The binder covers a surface of a CinA family protein from Hymenobacteraceae that is made of an exposed strand and the helices and loops around it. The target sequence, which may be one domain of the protein, is: MKPEELTQLMMKLKDKSLSLAFAESCTGGSLAAALSEATGTADVFLGSMVTYNAVAKNKVLGVKNETLKLYTAESQQVTNEMVQGLQKLLKADVCVAVTGLFGEGGSETAEKPVGTTFVSILFKDKVEEYRQVFKGDAQKMRDQAKDFIFQKLQETVERHFQHE

The starting design is an 85-residue minibinder: SASVAEAPGALVIVAPGVLRRLSPEARQRFIDLVRELARLAAAPDDDDDEEIDRLRQELINFFDPEDFRAFRRELAADEVDEEEQ

The two are predicted to dock like this:
Amino acid sequence: MKPEELTQLMMKLKDKSLSLAFAESCTGGSLAAALSEATGTADVFLGSMVTYNAVAKNKVLGVKNETLKLYTAESQQVTNEMVQGLQKLLKADVCVAVTGLFGEGGSETAEKPVGTTFVSILFKDKVEEYRQVFKGDAQKMRDQAKDFIFQKLQETVERHFQHE
Amino acid sequence: SASVAEAPGALVIVAPGVLRRLSPEARQRFIDLVRELARLAAAPDDDDDEEIDRLRQELINFFDPEDFRAFRRELAADEVDEEEQ
Repeated sequence: MKPEELTQLMMKLKDKSLSLAFAESCTGGSLAAALSEATGTADVFLGSMVTYNAVAKNKVLGVKNETLKLYTAESQQVTNEMVQGLQKLLKADVCVAVTGLFGEGGSETAEKPVGTTFVSILFKDKVEEYRQVFKGDAQKMRDQAKDFIFQKLQETVERHFQHE
Repeated sequence: SASVAEAPGALVIVAPGVLRRLSPEARQRFIDLVRELARLAAAPDDDDDEEIDRLRQELINFFDPEDFRAFRRELAADEVDEEEQ
């Protein structure tokens, strides 16, 4: 997503007095970094909690150990708990959480291949869930995930304000 | 610039606007809090669970949305009509 489009998204959030926060894993801070290219980010963006491992997800964001055991760290269920923990911790109006498999040696299966990404967007007490499989090396997967997340965030904001 | 706490398994990035509203003492306390929370979370000991919960509750107090909205209204007062009505 282009810096100009991110700036327009930040302005829409500012106009509605809505704050934004991220809970990242596989993106490694890339969502927060992308916003550094946009104008007006400081007016809306509270911060990002980047939790790289299961223990950090549990201790920092409150993801249940049972959920991590049952579904693995890369799952919609864990991502949903990350976004709920983020909202409780940072109290942002719009919260986004992401997990995914950008390399080998993780929890991949035939049904969850390398490139599988889970996104949860929490807004007005509703969680929207997304699952995508991205292709390429880890950096290409990270770039695709970033663009996808900002696109879905934009759609969420526009849906609630009917293109305004 | 933004305050960052880093330990194995966790990184916290905080927007500069949140920190500008804090006194120097409060900013330092926030930075230390985030660092300690990240450190305990990255190398967990079951004896630390109560301390982690206490630190998380203290962190929540720095991210009060009403305080953030008050800060936004202050910035907007330097601009034409953004907070009008």

All structures here are modelled, and every binding outcome is a prediction drawn from them, not a measurement. Initially, binder residues 9 to 15 pair with the target backbone from Leu46 to Tyr52, while binder helices lie against target Lys59, Leu46 and Leu89 to Lys91. Each variant is built on and compared with the template, the best design so far. Target residues are labelled as such; all others are the binder's.

The first variant is p.Leu11Arg, in the pairing strand, where leucine rests on target Val50 and shares a backbone hydrogen bond with it. It wins on predicted affinity and becomes the template. Arginine keeps both interactions, probably because its long aliphatic stem can stand in for leucine. Ile13 also settles against target Ser48, and Ile60 gains a backbone hydrogen bond to target Lys91.

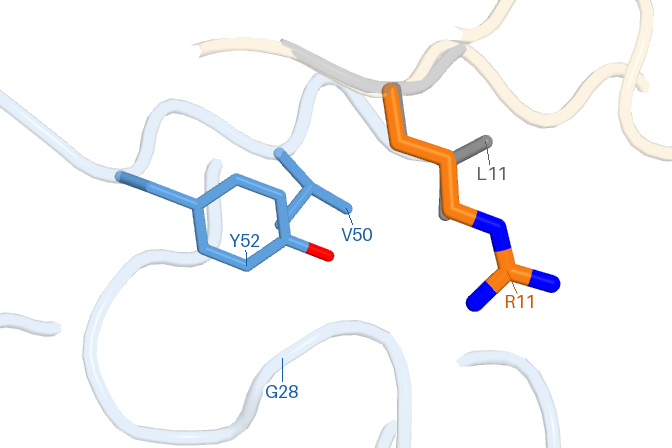
Position 11 in p.Leu11Arg near target Gly28, Val50 and Tyr52, with the old side chain gray, the new one orange and target residues blue. Each close-up shows one of several predicted models, with close polar atoms joined by dashes; the text follows the consensus of the predictions, so the two can differ.

The edit p.Arg11Gln replaces that arginine lying against target Val50. It makes predicted binding weaker. The complex cannot be modelled reliably, but glutamine is shorter and uncharged, and may cover the valine less well.

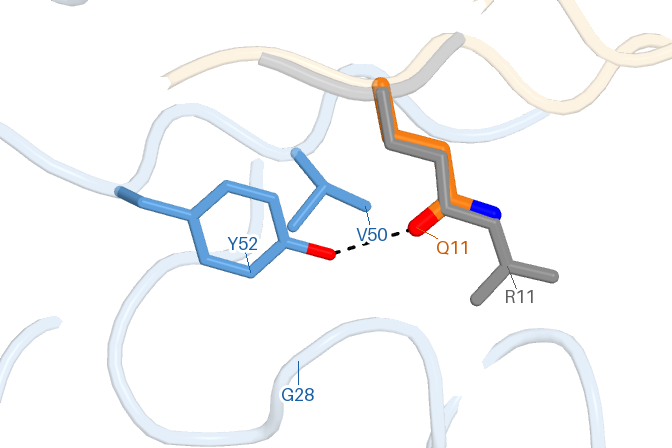
The p.Arg11Gln site with target Gly28, Val50 and Tyr52.

The edits p.Leu37Glu and p.Phe68Ser alter helical residues touching target Val60 and Leu46, respectively. Predicted binding is far worse than the template's. No dependable placement emerges. Both edits put polar groups against nonpolar partners, and either could be responsible.

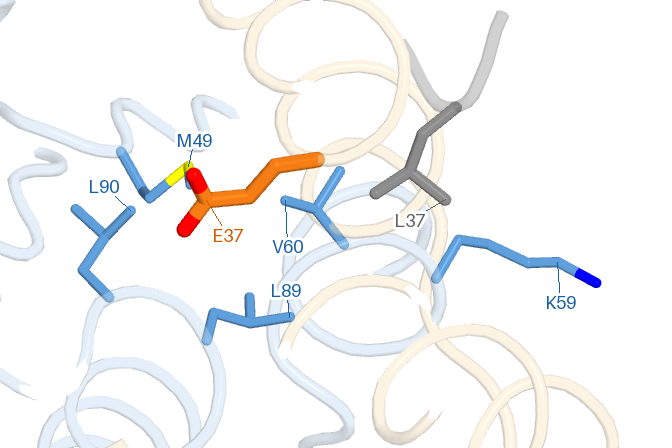
The p.Leu37Glu site, overlaid on the earlier pose, with target Met49, Val60 and Leu89.

Next come p.Ala10Leu, at a strand residue grazing target Val50, Tyr52, Ala56 and Val60, and p.Asp45Asn, at a loop residue just reaching target Lys59. The predicted verdict is improvement, and both carry forward. Leu10 nestles against target Val60, Asn45 makes a backbone hydrogen bond to target Lys59, and Arg56 bonds to the backbone of target Val60. Fuller nonpolar packing may help, although the two edits cannot be separated.

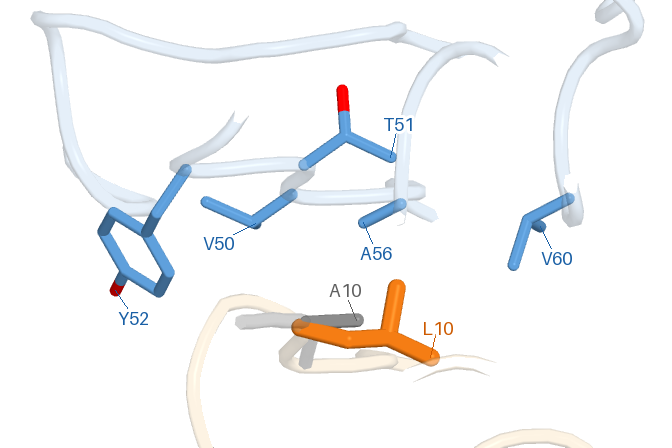
The p.Ala10Leu site with target Val50, Tyr52, Ala56 and Val60.

In p.Leu10Lys, the leucine on target Val60 becomes a charged residue. This is a downgrade to predicted binding. The binder sits differently, and Lys10 finds no lasting partner, suggesting that this nonpolar spot accommodates a charge poorly.

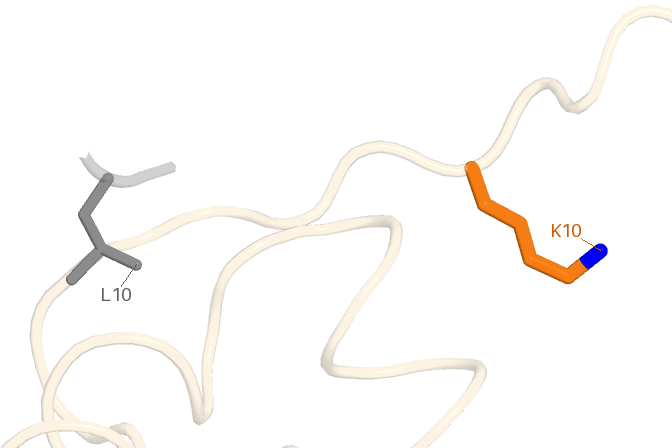
The p.Leu10Lys site, with the old binder overlaid on the new pose and no target residue near enough to draw.

With p.Leu10Val, the same leucine gives way to a smaller, branched side chain. The variant beats the template on predicted affinity and replaces it. Val10 still meets target Val60, and Pro44 gains target Val55, although Arg56 loses its bond to target Val60 and Leu59 and Phe63 slip off target Leu89 and Leu90. The contacts alone do not explain the gain; valine's preference for strands may contribute.

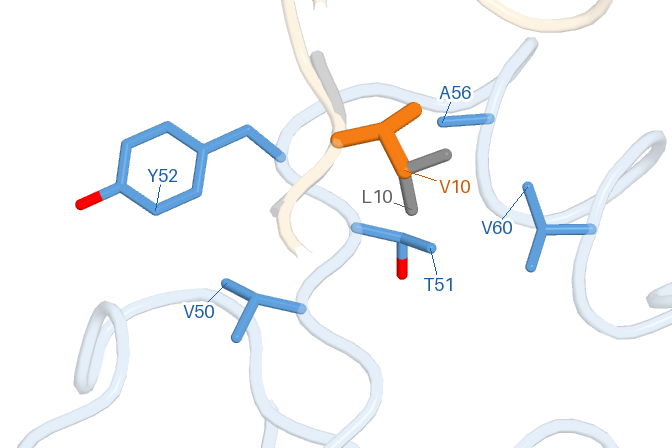
The p.Leu10Val site with target Val50, Tyr52, Ala56 and Val60.

The edit p.Gly9Leu, at a loop residue whose backbone bonds to target Tyr52, is paired with p.Ile52Asp, at a helical residue lying along target Lys59. Together they make predicted binding much weaker. Leu9 keeps the bond and reaches target Asn53. Asp52 forms a salt bridge with target Lys59, but Asp49 loses its own, and Leu37 leaves target Val60. Lost glycine flexibility or a partly buried charge could outweigh the new contacts.

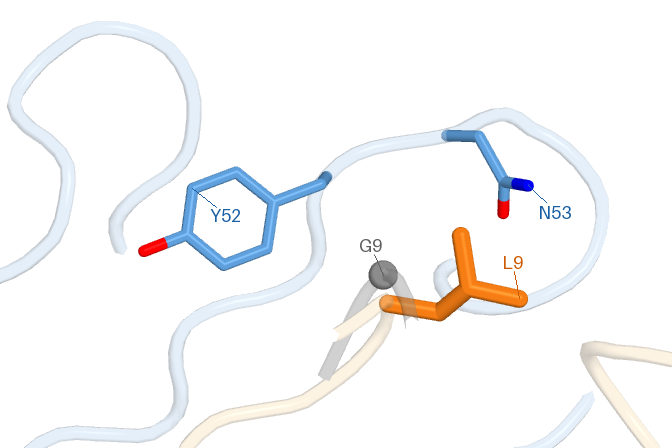
The p.Gly9Leu site with target Tyr52 and Asn53.

The next variant combines p.Ala15Val and p.Phe68Gln. Ala15 touches target Phe45 and Leu46, bonding to the latter's backbone, while Phe68 covers that leucine. Modelled binding is worse than the template's. Val15 keeps the bond but now touches target Ala42 and Phe45, Gln68 shifts to target Lys91, and Ile13 leaves target Ser48. Both edited side chains thus abandon target Leu46, a plausible cause.

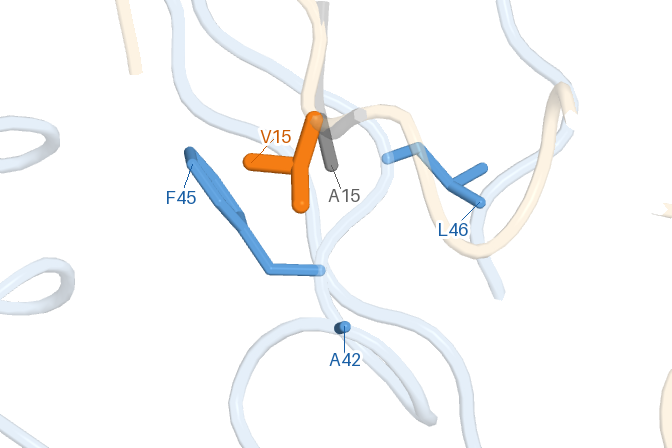
The p.Ala15Val site with target Ala42, Phe45 and Leu46.

The edits p.Arg21Glu, p.Ile52Leu and p.Leu59Glu are all helical. Arg21 skims target Ala42 and Asp43, Ile52 leans on target Lys59, and Leu59 brushes target Leu89. The predicted verdict is severe impairment. The model yields no trustworthy arrangement. Glutamate might be repelled by target Asp43 or poorly suited beside target Leu89, but no edit is isolated.

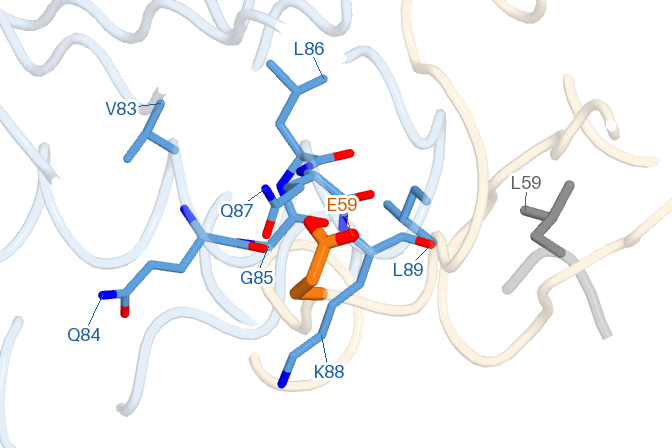
The p.Leu59Glu site, overlaid on the earlier pose, with target residues Val83 to Leu89.

Another variant carries p.Ser1Gly, p.Ala15Gly and p.Arg72Val. Ser1 grazes target Ser36, Ala15 touches target Phe45 and Leu46, and Arg72 hydrogen-bonds to target Ser17 and Ser19 and pairs with target Asp93. The set is about neutral for predicted binding and is not kept. Gly1 makes no persistent contact, Gly15 retains only its backbone bond, and Val72 simply rests on target Ser17. New contacts, including Pro16 with target Ala42, may offset the lost polar network.

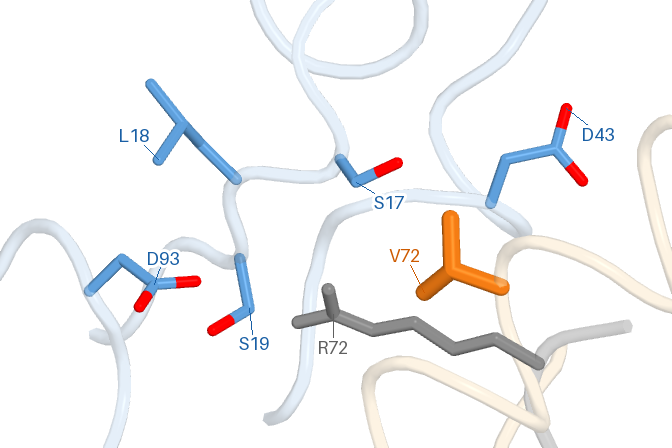
The p.Arg72Val site with target Ser17, Ser19, Asp43 and Asp93.

The edit p.Ala15Gly, beside target Phe45 and Leu46, returns with p.Pro44Ala, in a loop touching target Val55, and p.Leu75Met, at a helical position without a regular partner. This variant wins on predicted affinity and becomes the template. Gly15 keeps its backbone bond, Ala44 stays on target Val55, and Met75 remains unengaged. Pro16 again reaches target Ala42, Asp46 pairs with target Lys59, and Arg56 regains target Val60, while Leu37, Ile60 and Arg72 give up interactions. The smaller loop residues may allow a closer fit, but credit cannot be assigned.

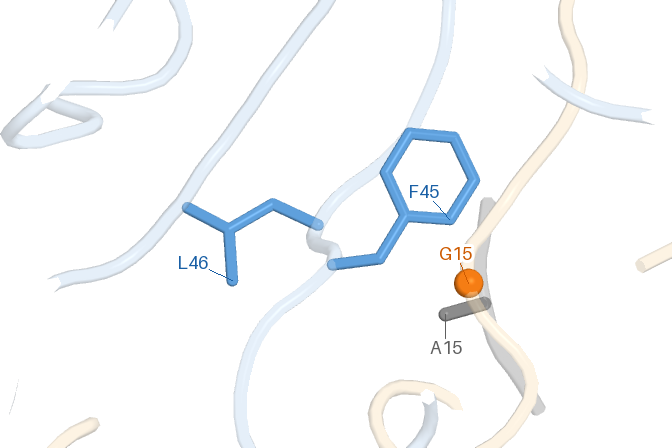
The p.Ala15Gly site with target Phe45 and Leu46.

The edit p.Ala76Met enlarges a helical residue with no consistent target contact. It makes predicted binding no different, and the template stands. Met76 only skims target Lys14 and Ser17. Glu79 gains a salt bridge with target Lys14 but also approaches the like-charged target Asp43, effects that may cancel.

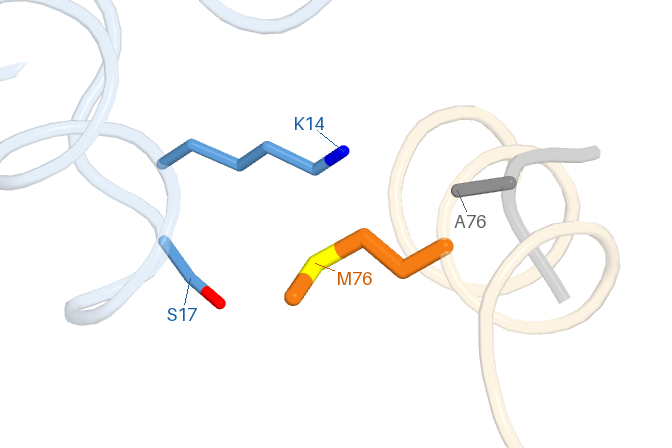
The p.Ala76Met site with target Lys14 and Ser17, the old binder overlaid on the new pose.

In p.Ala43Pro, a helix-ending alanine with no regular target partner is replaced. Predicted binding falls below the template's. Pro43 grazes target Val55, and Asn45 bonds to target Lys59, but the contacts of Ala44 with target Val55, Asp46 with target Lys59 and Arg56 with target Val60 disappear. Proline's rigid backbone probably redirects the following loop.

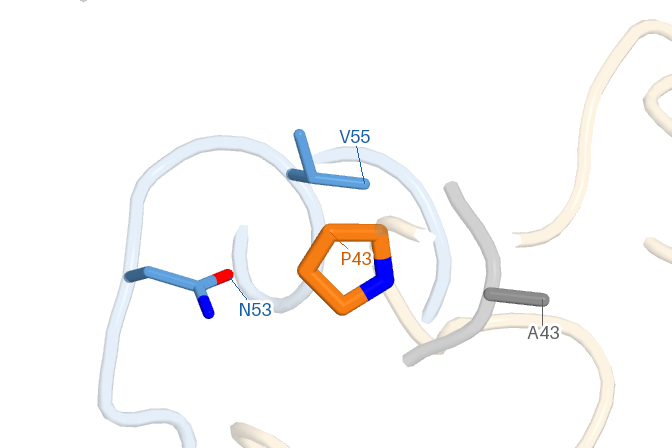
The p.Ala43Pro site with target Asn53 and Val55, the old binder overlaid on the new pose.

The edits p.Ile52Ala, p.Ala76Met and p.Val80Glu change the isoleucine on target Lys59 and two residues that lack stable contacts. The predicted verdict is impairment. Ala52 still touches the lysine, whose salt bridge passes from Asp46 to Asp48, and Leu59 leaves target Leu90. Met76 hardly reaches the target, and Glu80 stays free. Since p.Ala76Met alone is neutral, lost bulk at position 52 is a reasonable suspect, though Glu80 is not excluded.

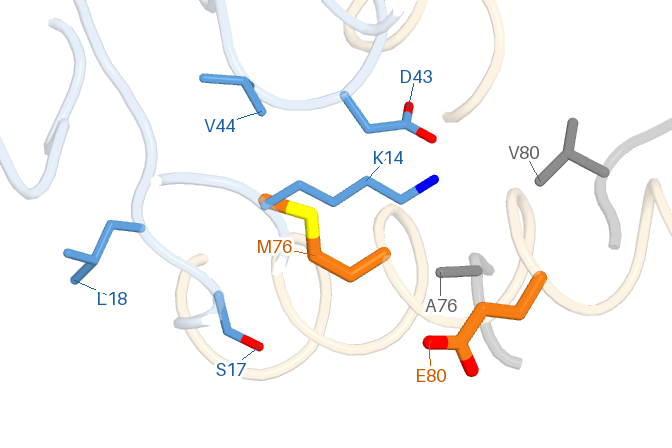
The p.Ala76Met and p.Val80Glu sites with target Lys14, Ser17 and Asp43, the old binder overlaid on the new pose.

The edit p.Asp46Phe replaces a helical aspartate that forms a salt bridge with target Lys59. It is neutral for predicted binding and is not retained. Phe46 finds no settled partner, and Ala44 leaves target Val55. The bridge seems dispensable, perhaps because Asp49 also pairs with the lysine.

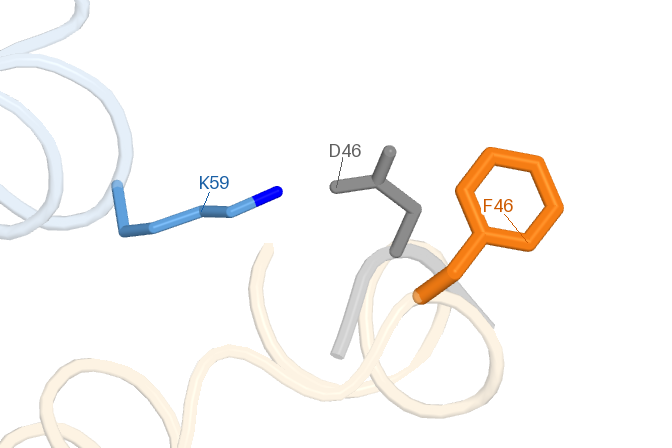
The p.Asp46Phe site with target Lys59.

The same edit, p.Asp46Phe, is then joined by p.Asp47Ser, at a neighbor without lasting target contact. The variant ties on predicted affinity, leaving the template unchanged. Phe46 now lies against target Ala54, Val55, Asn58, Asn65 and Leu68, and Ser47 makes a backbone hydrogen bond to target Lys59. Asp49 also loses its bridge, so the new packing may merely compensate for lost charge pairing.

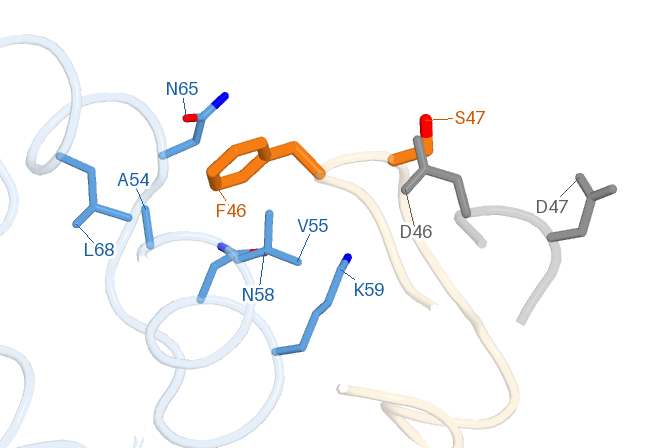
The p.Asp46Phe and p.Asp47Ser sites with target Val55, Asn58 and Lys59, the old binder overlaid on the new pose.

The best design overall carries p.Ala10Val, p.Leu11Arg, p.Ala15Gly, p.Pro44Ala, p.Asp45Asn and p.Leu75Met. It is predicted to bind far better than the start, with a confidently modelled interface. Its sequence is: SASVAEAPGVRVIVGPGVLRRLSPEARQRFIDLVRELARLAAAANDDDDEEIDRLRQELINFFDPEDFRAFRREMAADEVDEEEQ

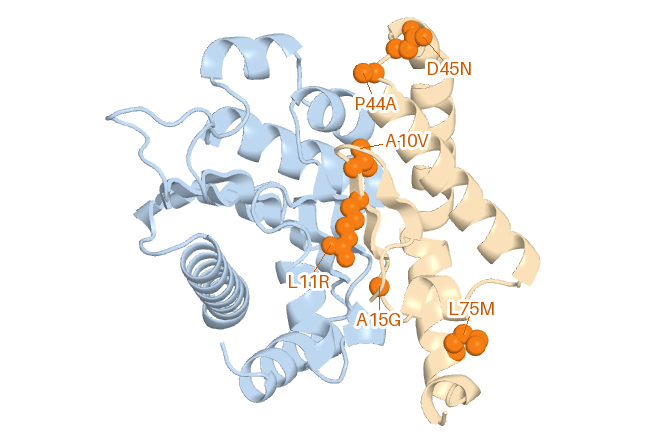
The final complex, with the target pale blue, the binder pale orange and side chains differing from the start as orange spheres.

The predictions favor a binder that pairs its backbone, through positions 9, 11, 13 and 15, with target Tyr52, Val50, Ser48 and Leu46. Position 10 suits a compact nonpolar side chain against target Val60, with valine preferred to leucine and lysine disfavored. Position 11 suits arginine, which covers target Val50 and, in the final model, bonds to the backbone of target Gly28; glutamine is a poor substitute. On evidence from combined edits only, the models also favor a small residue at 15, isoleucine at 52 along target Lys59, leucine at 59 against target Leu89 and Leu90, and phenylalanine at 68 over target Leu46. Individual salt bridges to target Lys59 appear exchangeable, and extra bulk at 76 brings no predicted gain. The changes to avoid are proline at 43 and polar or charged replacements for the residues covering the target's nonpolar patches.